# Nanobody mutations against a Mut7-C domain-containing protein

The target is the ubiquitin Mut7-C domain-containing protein from Desulfobacterales.

Target sequence: MTAMALQLTVKLYGTLDKWVPGYQHESGCVVHLQASSTVADLIGQLGIPPRSVGIVSVNGRMARKADLLPDRAVVKVFHPIFGG

Starting nanobody, numbered sequentially along the chain: QVQLVESGGGLVQAGASLRLSCAASGSISSGDINIMGWYRQAPGKQRELVAAIRLGDGDTNYADSVKGRFTISRDRAKNMVYLQMNSLKPEDTAVYYCNFVGFSRYELYESWGQGTQVTVSS

Predicted starting complex, target first:
Amino acid sequence: MTAMALQLTVKLYGTLDKWVPGYQHESGCVVHLQASSTVADLIGQLGIPPRSVGIVSVNGRMARKADLLPDRAVVKVFHPIFGG
Amino acid sequence: QVQLVESGGGLVQAGASLRLSCAASGSISSGDINIMGWYRQAPGKQRELVAAIRLGDGDTNYADSVKGRFTISRDRAKNMVYLQMNSLKPEDTAVYYCNFVGFSRYELYESWGQGTQVTVSS
């Protein structure tokens, strides 16, 4: 059996970039997670407090914290001012 | 599609004020969540958020570096957003970009302006 890792591209909106040192908005940041990881797992890996997260978009569609992440997803994470 | 037009940039001395304006036009639905804001990019630096405002209720979000000096506001009737920049510092020198993010039930829309230069001399 071969374990699969996820590679995700994350873009942050609002002041969330303050939690992710070295973040570059144009390219976003690349995050690696275990297979079967969720949106919540990604937020935890980034070090963003859950109360600082509003809307999350996965590949252009709104997602919930428990949703599984597809490999190579583009994930956009928004400050609560954007709703959520 | 939403189109954005910025204005109000220029060259000023440290301590001065400037007001940036951004006009949004195109398909803007009042039933959606619509956020406008300003990002800036100095030469050799990364683009960073300056301020954002939710058009519907006026809720705001500011970068720590500008709190107390910059104020974002909106004119809902004109789909205009303004950035009042007071007590300008040379560190505020950058190209300022207007940004629009709209959320419908299933889609996210994002637009950027072409930018307006702000230069603060010491």

All structures and binding outcomes described here are computed predictions, and none has been measured experimentally.

## The binder's CDR loops

Trial 1 introduces L108P in CDR3, and the modelled interface is essentially unchanged. Proline restricts the backbone and removes its amide hydrogen. However, neither the starting nanobody nor this variant can be placed reliably on the target, so there are no contacts to compare.

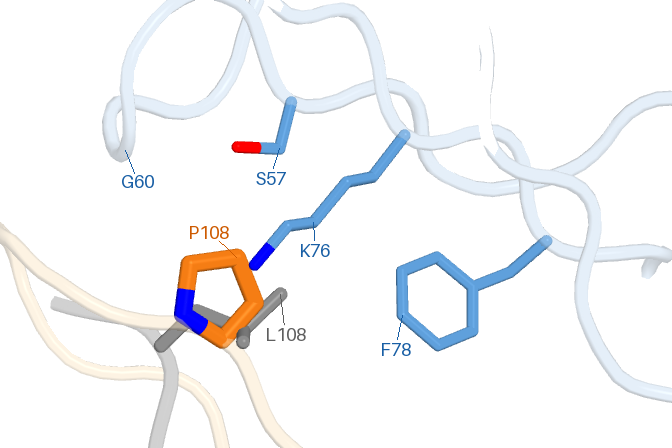
L108P near target Ser57, Gly60, Lys76 and Phe78, with the old side chain in gray, the new one in orange and target residues in blue. The close-ups each come from a single predicted structure, whose polar contacts are dashed; the discussion ignores those that don't recur across predictions.

In trial 2, R54K/V101I makes no appreciable difference to the modelled interface. Both mutations are conservative: the first keeps a positive charge in CDR2, and the second adds a carbon to a branched side chain in CDR3. The binding orientation remains uncertain.

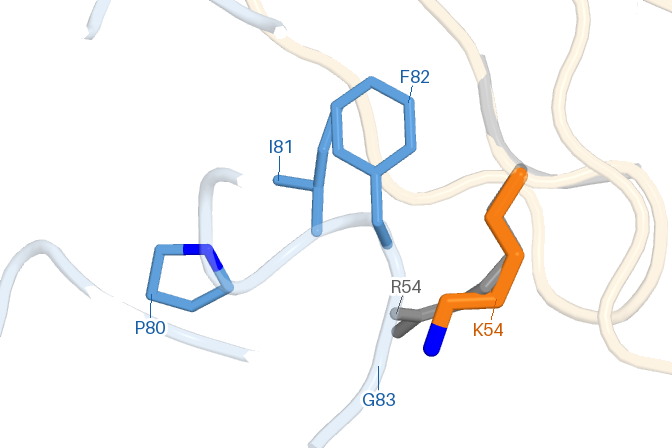
R54K with target Pro80, Ile81, Phe82 and Gly83.

With I35P/I53Y in trial 3, the modelled interface deteriorates. A proline in CDR1 or a bulky aromatic ring in CDR2 could disturb the shape of its loop, but neither design has a dependable placement from which to identify a cause.

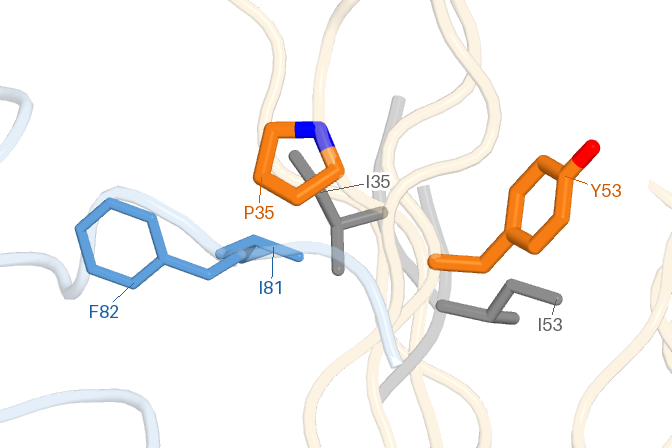
I35P/I53Y with target Ile81 and Phe82.

Trial 4, F103L, leaves the modelled interface much as it was. This CDR3 position stays hydrophobic while losing its ring, and the complex is still poorly defined.

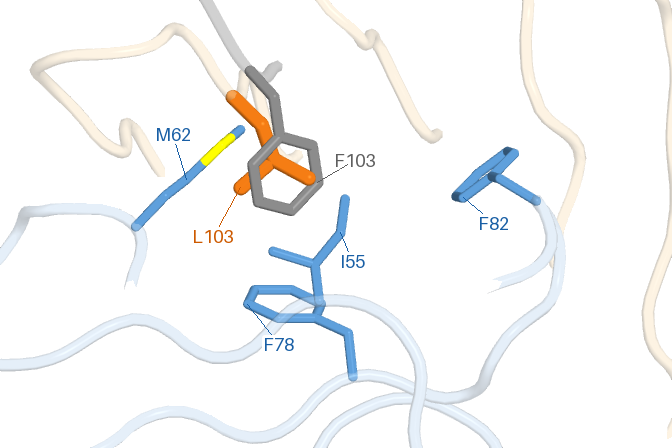
F103L with target Ile55, Met62, Phe78 and Phe82.

E107D/L108F, in trial 5, also has little effect on the modelled interface. Shortening an acidic side chain in CDR3 and making its neighbor aromatic does not settle the nanobody on the target.

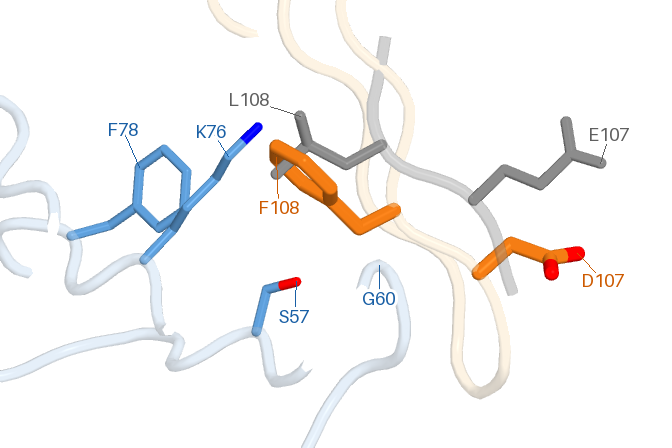
E107D/L108F with target Ser57, Gly60, Lys76 and Phe78.

Trial 6 makes T60K in CDR2, and the modelled interface neither improves nor deteriorates. A long, positive side chain replaces a small polar one without yielding trustworthy contacts. The starting nanobody remains the parent sequence, the best design so far and the basis for each new variant.

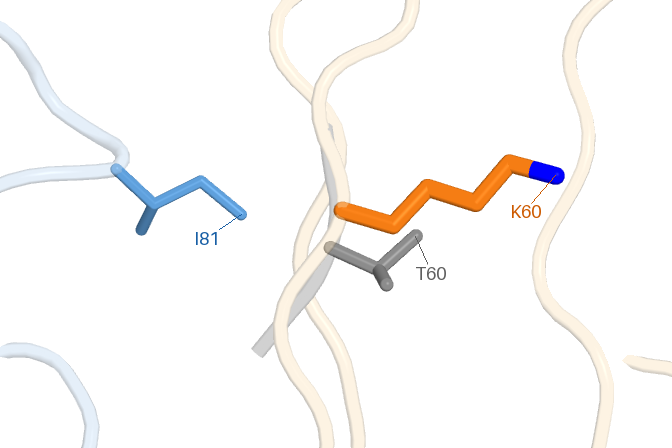
T60K with target Ile81.

In trial 7, N61L/V101I improves the modelled interface, and both mutations enter the parent sequence. The nanobody now has a well-defined position on the target. In CDR2, Leu61 rests against target Thr15, His79 and Ile81, while Ile101 in CDR3 meets the target's aromatic Tyr13, Phe78 and Phe82.

Replacing a polar amide with leucine and enlarging valine to isoleucine plausibly buries more nonpolar surface at these patches. V101I brought no gain in trial 2, but it was paired there with R54K, so the credit cannot be assigned to either of the present mutations alone.

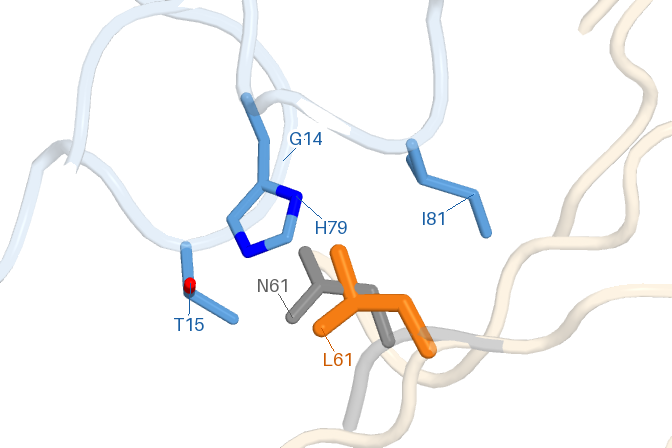
N61L with target Gly14, Thr15, His79 and Ile81.

## Around target Phe78 and Ile81

Trial 8 applies L108F to the new parent sequence, with no real change in the modelled interface. Leu108 lies against target Phe78 and forms a backbone-to-backbone hydrogen bond with target Gly60. Phe108 keeps the Phe78 contact and reaches target Tyr13, but lacks that bond.

Elsewhere, binder Tyr39 loses its hydrogen bond to the backbone of target Gly14 and its contact with target His25, and binder Ile101 parts from Phe78. The added aromatic packing appears to offset these losses and no more, so Leu108 stays.

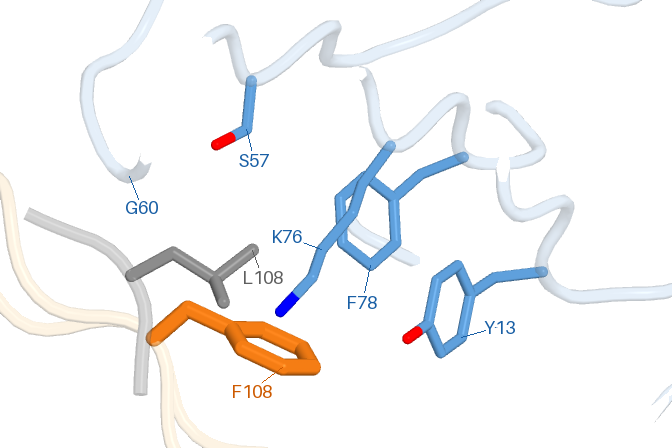
L108F with target Tyr13, Ser57, Gly60, Lys76 and Phe78.

The mutations of trial 9 are L61E/F103M, and the modelled interface deteriorates. In the parent sequence, Leu61 covers target Thr15, His79 and Ile81, and Phe103 sits against target Ile55, Met62 and Phe78. The variant has no reliable placement. Burying a carboxylate beside Ile81 would be costly, and flexible methionine may fit less well than a ring, but this trial cannot separate the two effects.

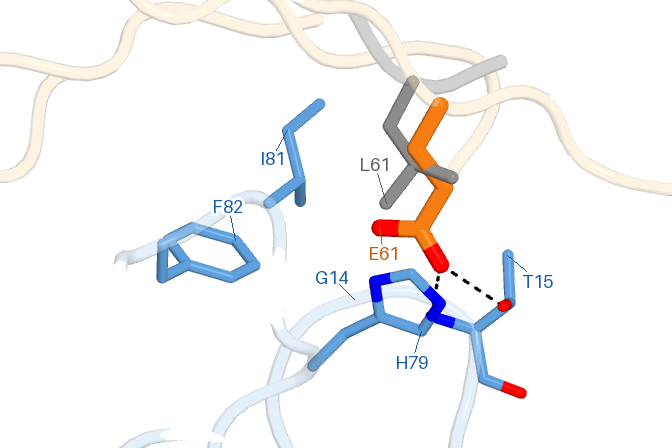
L61E with target Gly14, Thr15, His79, Ile81 and Phe82.

R54F, in trial 10, causes the modelled interface to deteriorate sharply. Arg54 in CDR2 forms a hydrogen bond with the backbone of target Ile81, which a phenylalanine side chain cannot do. The binding orientation becomes uncertain, suggesting that this site needs a polar partner even though the nearby target side chains are hydrophobic.

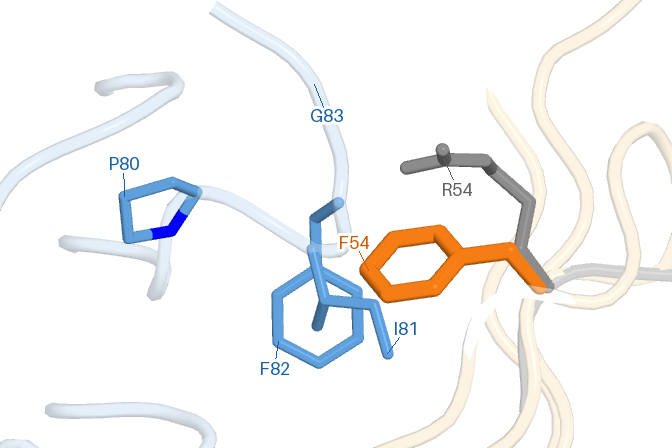
R54F laid onto the parent's pose, with target Pro80, Ile81, Phe82 and Gly83.

Trial 11 returns to F103L, and the modelled interface holds about level. Leucine keeps the contact with target Phe78 and exchanges those with Ile55 and Met62 for one with Phe82. Binder Tyr39 loses its bond to target Gly14, and binder Glu110 its salt bridge with target Lys76. A compact hydrophobic residue seems able to find alternative packing here, but with no net benefit, and Phe103 is retained.

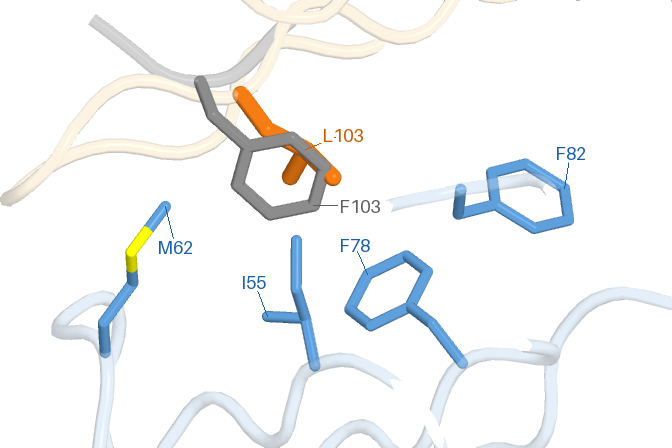
F103L with target Ile55, Met62, Phe78 and Phe82.

In trial 12, R54Y/I101Q makes the modelled interface deteriorate severely. The parent's Arg54 bonds to the backbone of target Ile81 and its Ile101 contacts target Tyr13, Phe78 and Phe82, whereas the variant cannot be positioned with confidence. Tyrosine may lack the flexible reach of arginine, and glutamine would bring a polar amide into an aromatic cluster. Since an aromatic residue at 54 was damaging by itself in trial 10, the cost of I101Q is unknown.

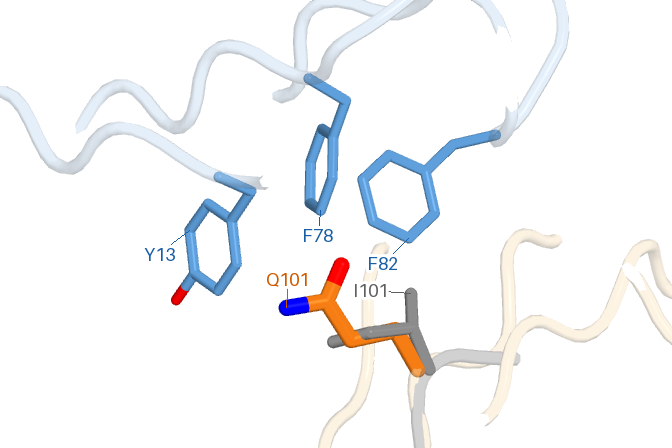
I101Q laid onto the parent's pose, with target Tyr13, Phe78 and Phe82.

Trial 13 combines I35V/L61Q, and the modelled interface deteriorates. Ile35 in CDR1 contacts target Phe82 in the parent sequence, and Leu61 occupies the patch around target Ile81. Once both are changed, the complex is no longer well defined. As in trial 9, a polar residue at 61 accompanies the decline, which is consistent with a hydrophobic preference there, although again a second mutation is present.

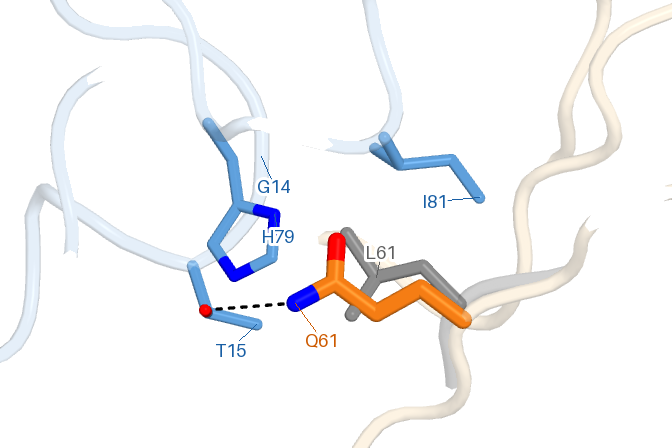
L61Q with target Gly14, Thr15, His79 and Ile81.

## CDR3 and the target strands

Under E110D in trial 14, the modelled interface deteriorates. Glu110 of CDR3 lies against target Tyr13, forms a hydrogen bond with it and makes a salt bridge with target Lys76. Aspartate has the same charge but is one methylene shorter, and the variant's placement is unreliable. The likely lesson is that the carboxylate needs the full length of glutamate to reach its partners.

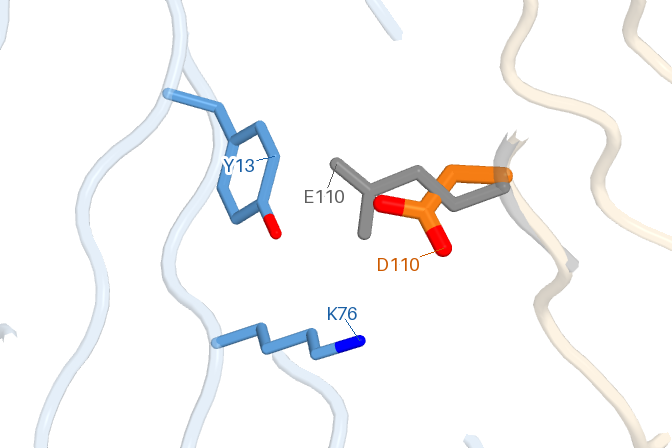
E110D with target Tyr13 and Lys76.

Trial 15 introduces E107K, and the modelled interface improves greatly, so this variant becomes the parent sequence. Both the old and the new CDR3 side chain only graze target Gly60 and Arg61. Binder Leu108 gains packing against target Gly60, while the framework residues Tyr39 and Gln46 lose, respectively, a contact and a hydrogen bond with target His25.

These contacts do not explain so large a gain, and simple charge pairing would favor glutamate beside the target's arginine. An indirect effect on how CDR3 sits is possible but unproven.

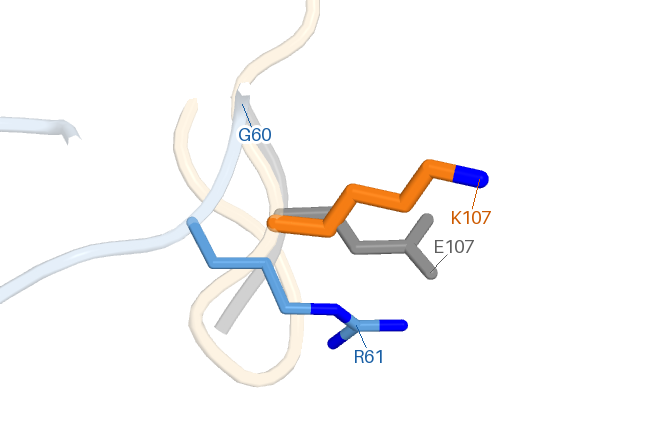
E107K with target Gly60 and Arg61.

With F103M alone, in trial 16, the modelled interface deteriorates markedly. Methionine still touches target Ile55 and Phe78 and adds Phe82, but it loses Met62. Binder Tyr106 also loses both its packing and its backbone-to-backbone hydrogen bond with Met62, and Leu108 loses its backbone bond with target Gly60. Binder Leu61 gains a contact with target Gly14.

Leucine at 103 also gave up Met62 in trial 11, at no overall cost, so that contact alone is an unlikely explanation. More probably, methionine fails to support the pairing of the CDR3 backbone with the target.

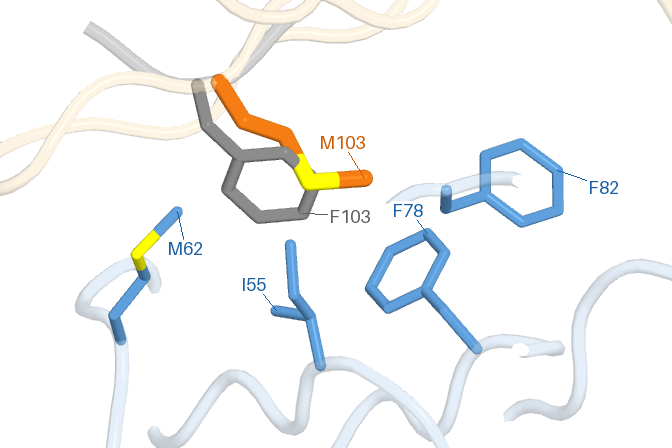
F103M with target Ile55, Met62, Phe78 and Phe82.

## Around target Ile81 and Phe82

Trial 17 makes I35V by itself. The modelled interface improves, and Val35 joins the parent sequence. Valine contacts target Phe82 just as isoleucine does, so the contacts offer no explanation, though the smaller side chain may fit the ring more comfortably. The result points to L61Q as the likelier cause of the decline in trial 13, with the caveat that the parent sequence then lacked Lys107.

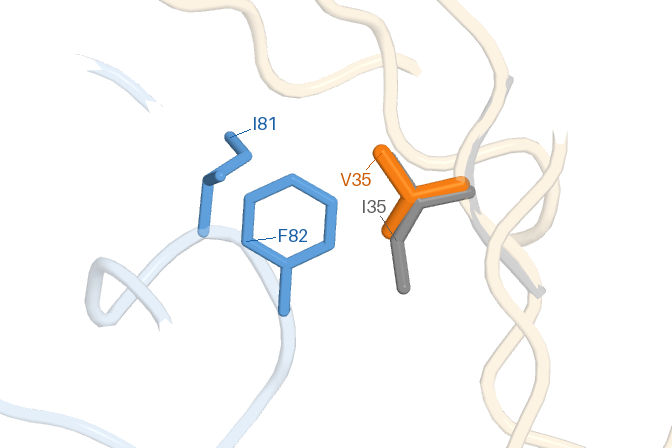
I35V with target Ile81 and Phe82.

In trial 18, R54M leads the modelled interface to deteriorate. Methionine is long and flexible like arginine, but it only brushes target Ile81 and makes no hydrogen bond to its backbone. Binder Gln46 regains its bond to the backbone of target His25, evidently without compensating. Together with the aromatic variants, this suggests that position 54 depends on arginine's hydrogen-bonding tip.

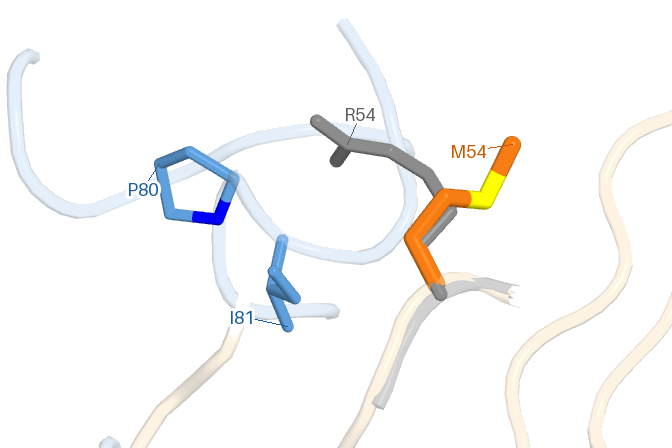
R54M with target Pro80 and Ile81.

## The whole interface

The best design overall comes from trial 17 and carries I35V/N61L/V101I/E107K. Its modelled interface is confidently defined and greatly improved over that of the starting nanobody.

Final sequence: QVQLVESGGGLVQAGASLRLSCAASGSISSGDINVMGWYRQAPGKQRELVAAIRLGDGDTLYADSVKGRFTISRDRAKNMVYLQMNSLKPEDTAVYYCNFIGFSRYKLYESWGQGTQVTVSS

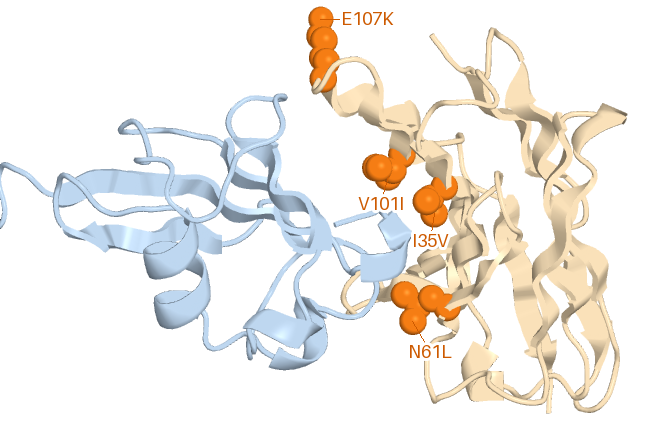
The whole final complex, with the target in pale blue, the binder in pale orange and side chains that differ from the start as orange spheres.

The predictions favor a binder that covers the target's nonpolar surface with well-fitted hydrophobic side chains. Ile101 meets target Tyr13, Phe78 and Phe82, and Leu61 covers target Thr15, His79 and Ile81, although neither position is tested in isolation. Against target Phe82, valine is preferred to isoleucine at 35. Phe103 suits target Ile55, Met62 and Phe78, with leucine tolerated, and position 108 accepts leucine or phenylalanine.

Around this core, the predictions favor polar groups with sufficient reach: Arg54 for the backbone of target Ile81, and Glu110 for target Tyr13 and Lys76. The backbones of binder Tyr106 and Leu108 pair with target Met62 and Gly60, and framework Tyr39 bonds to the backbone of target Gly14. Lysine is strongly preferred to glutamate at 107, despite making little direct contact.

The predictions disfavor aromatic residues or methionine at binder position 54, methionine at 103 and the shorter aspartate at 110. On the weaker evidence of paired mutations, polar or charged side chains at 61 and 101, and the I35P/I53Y combination, are also best avoided.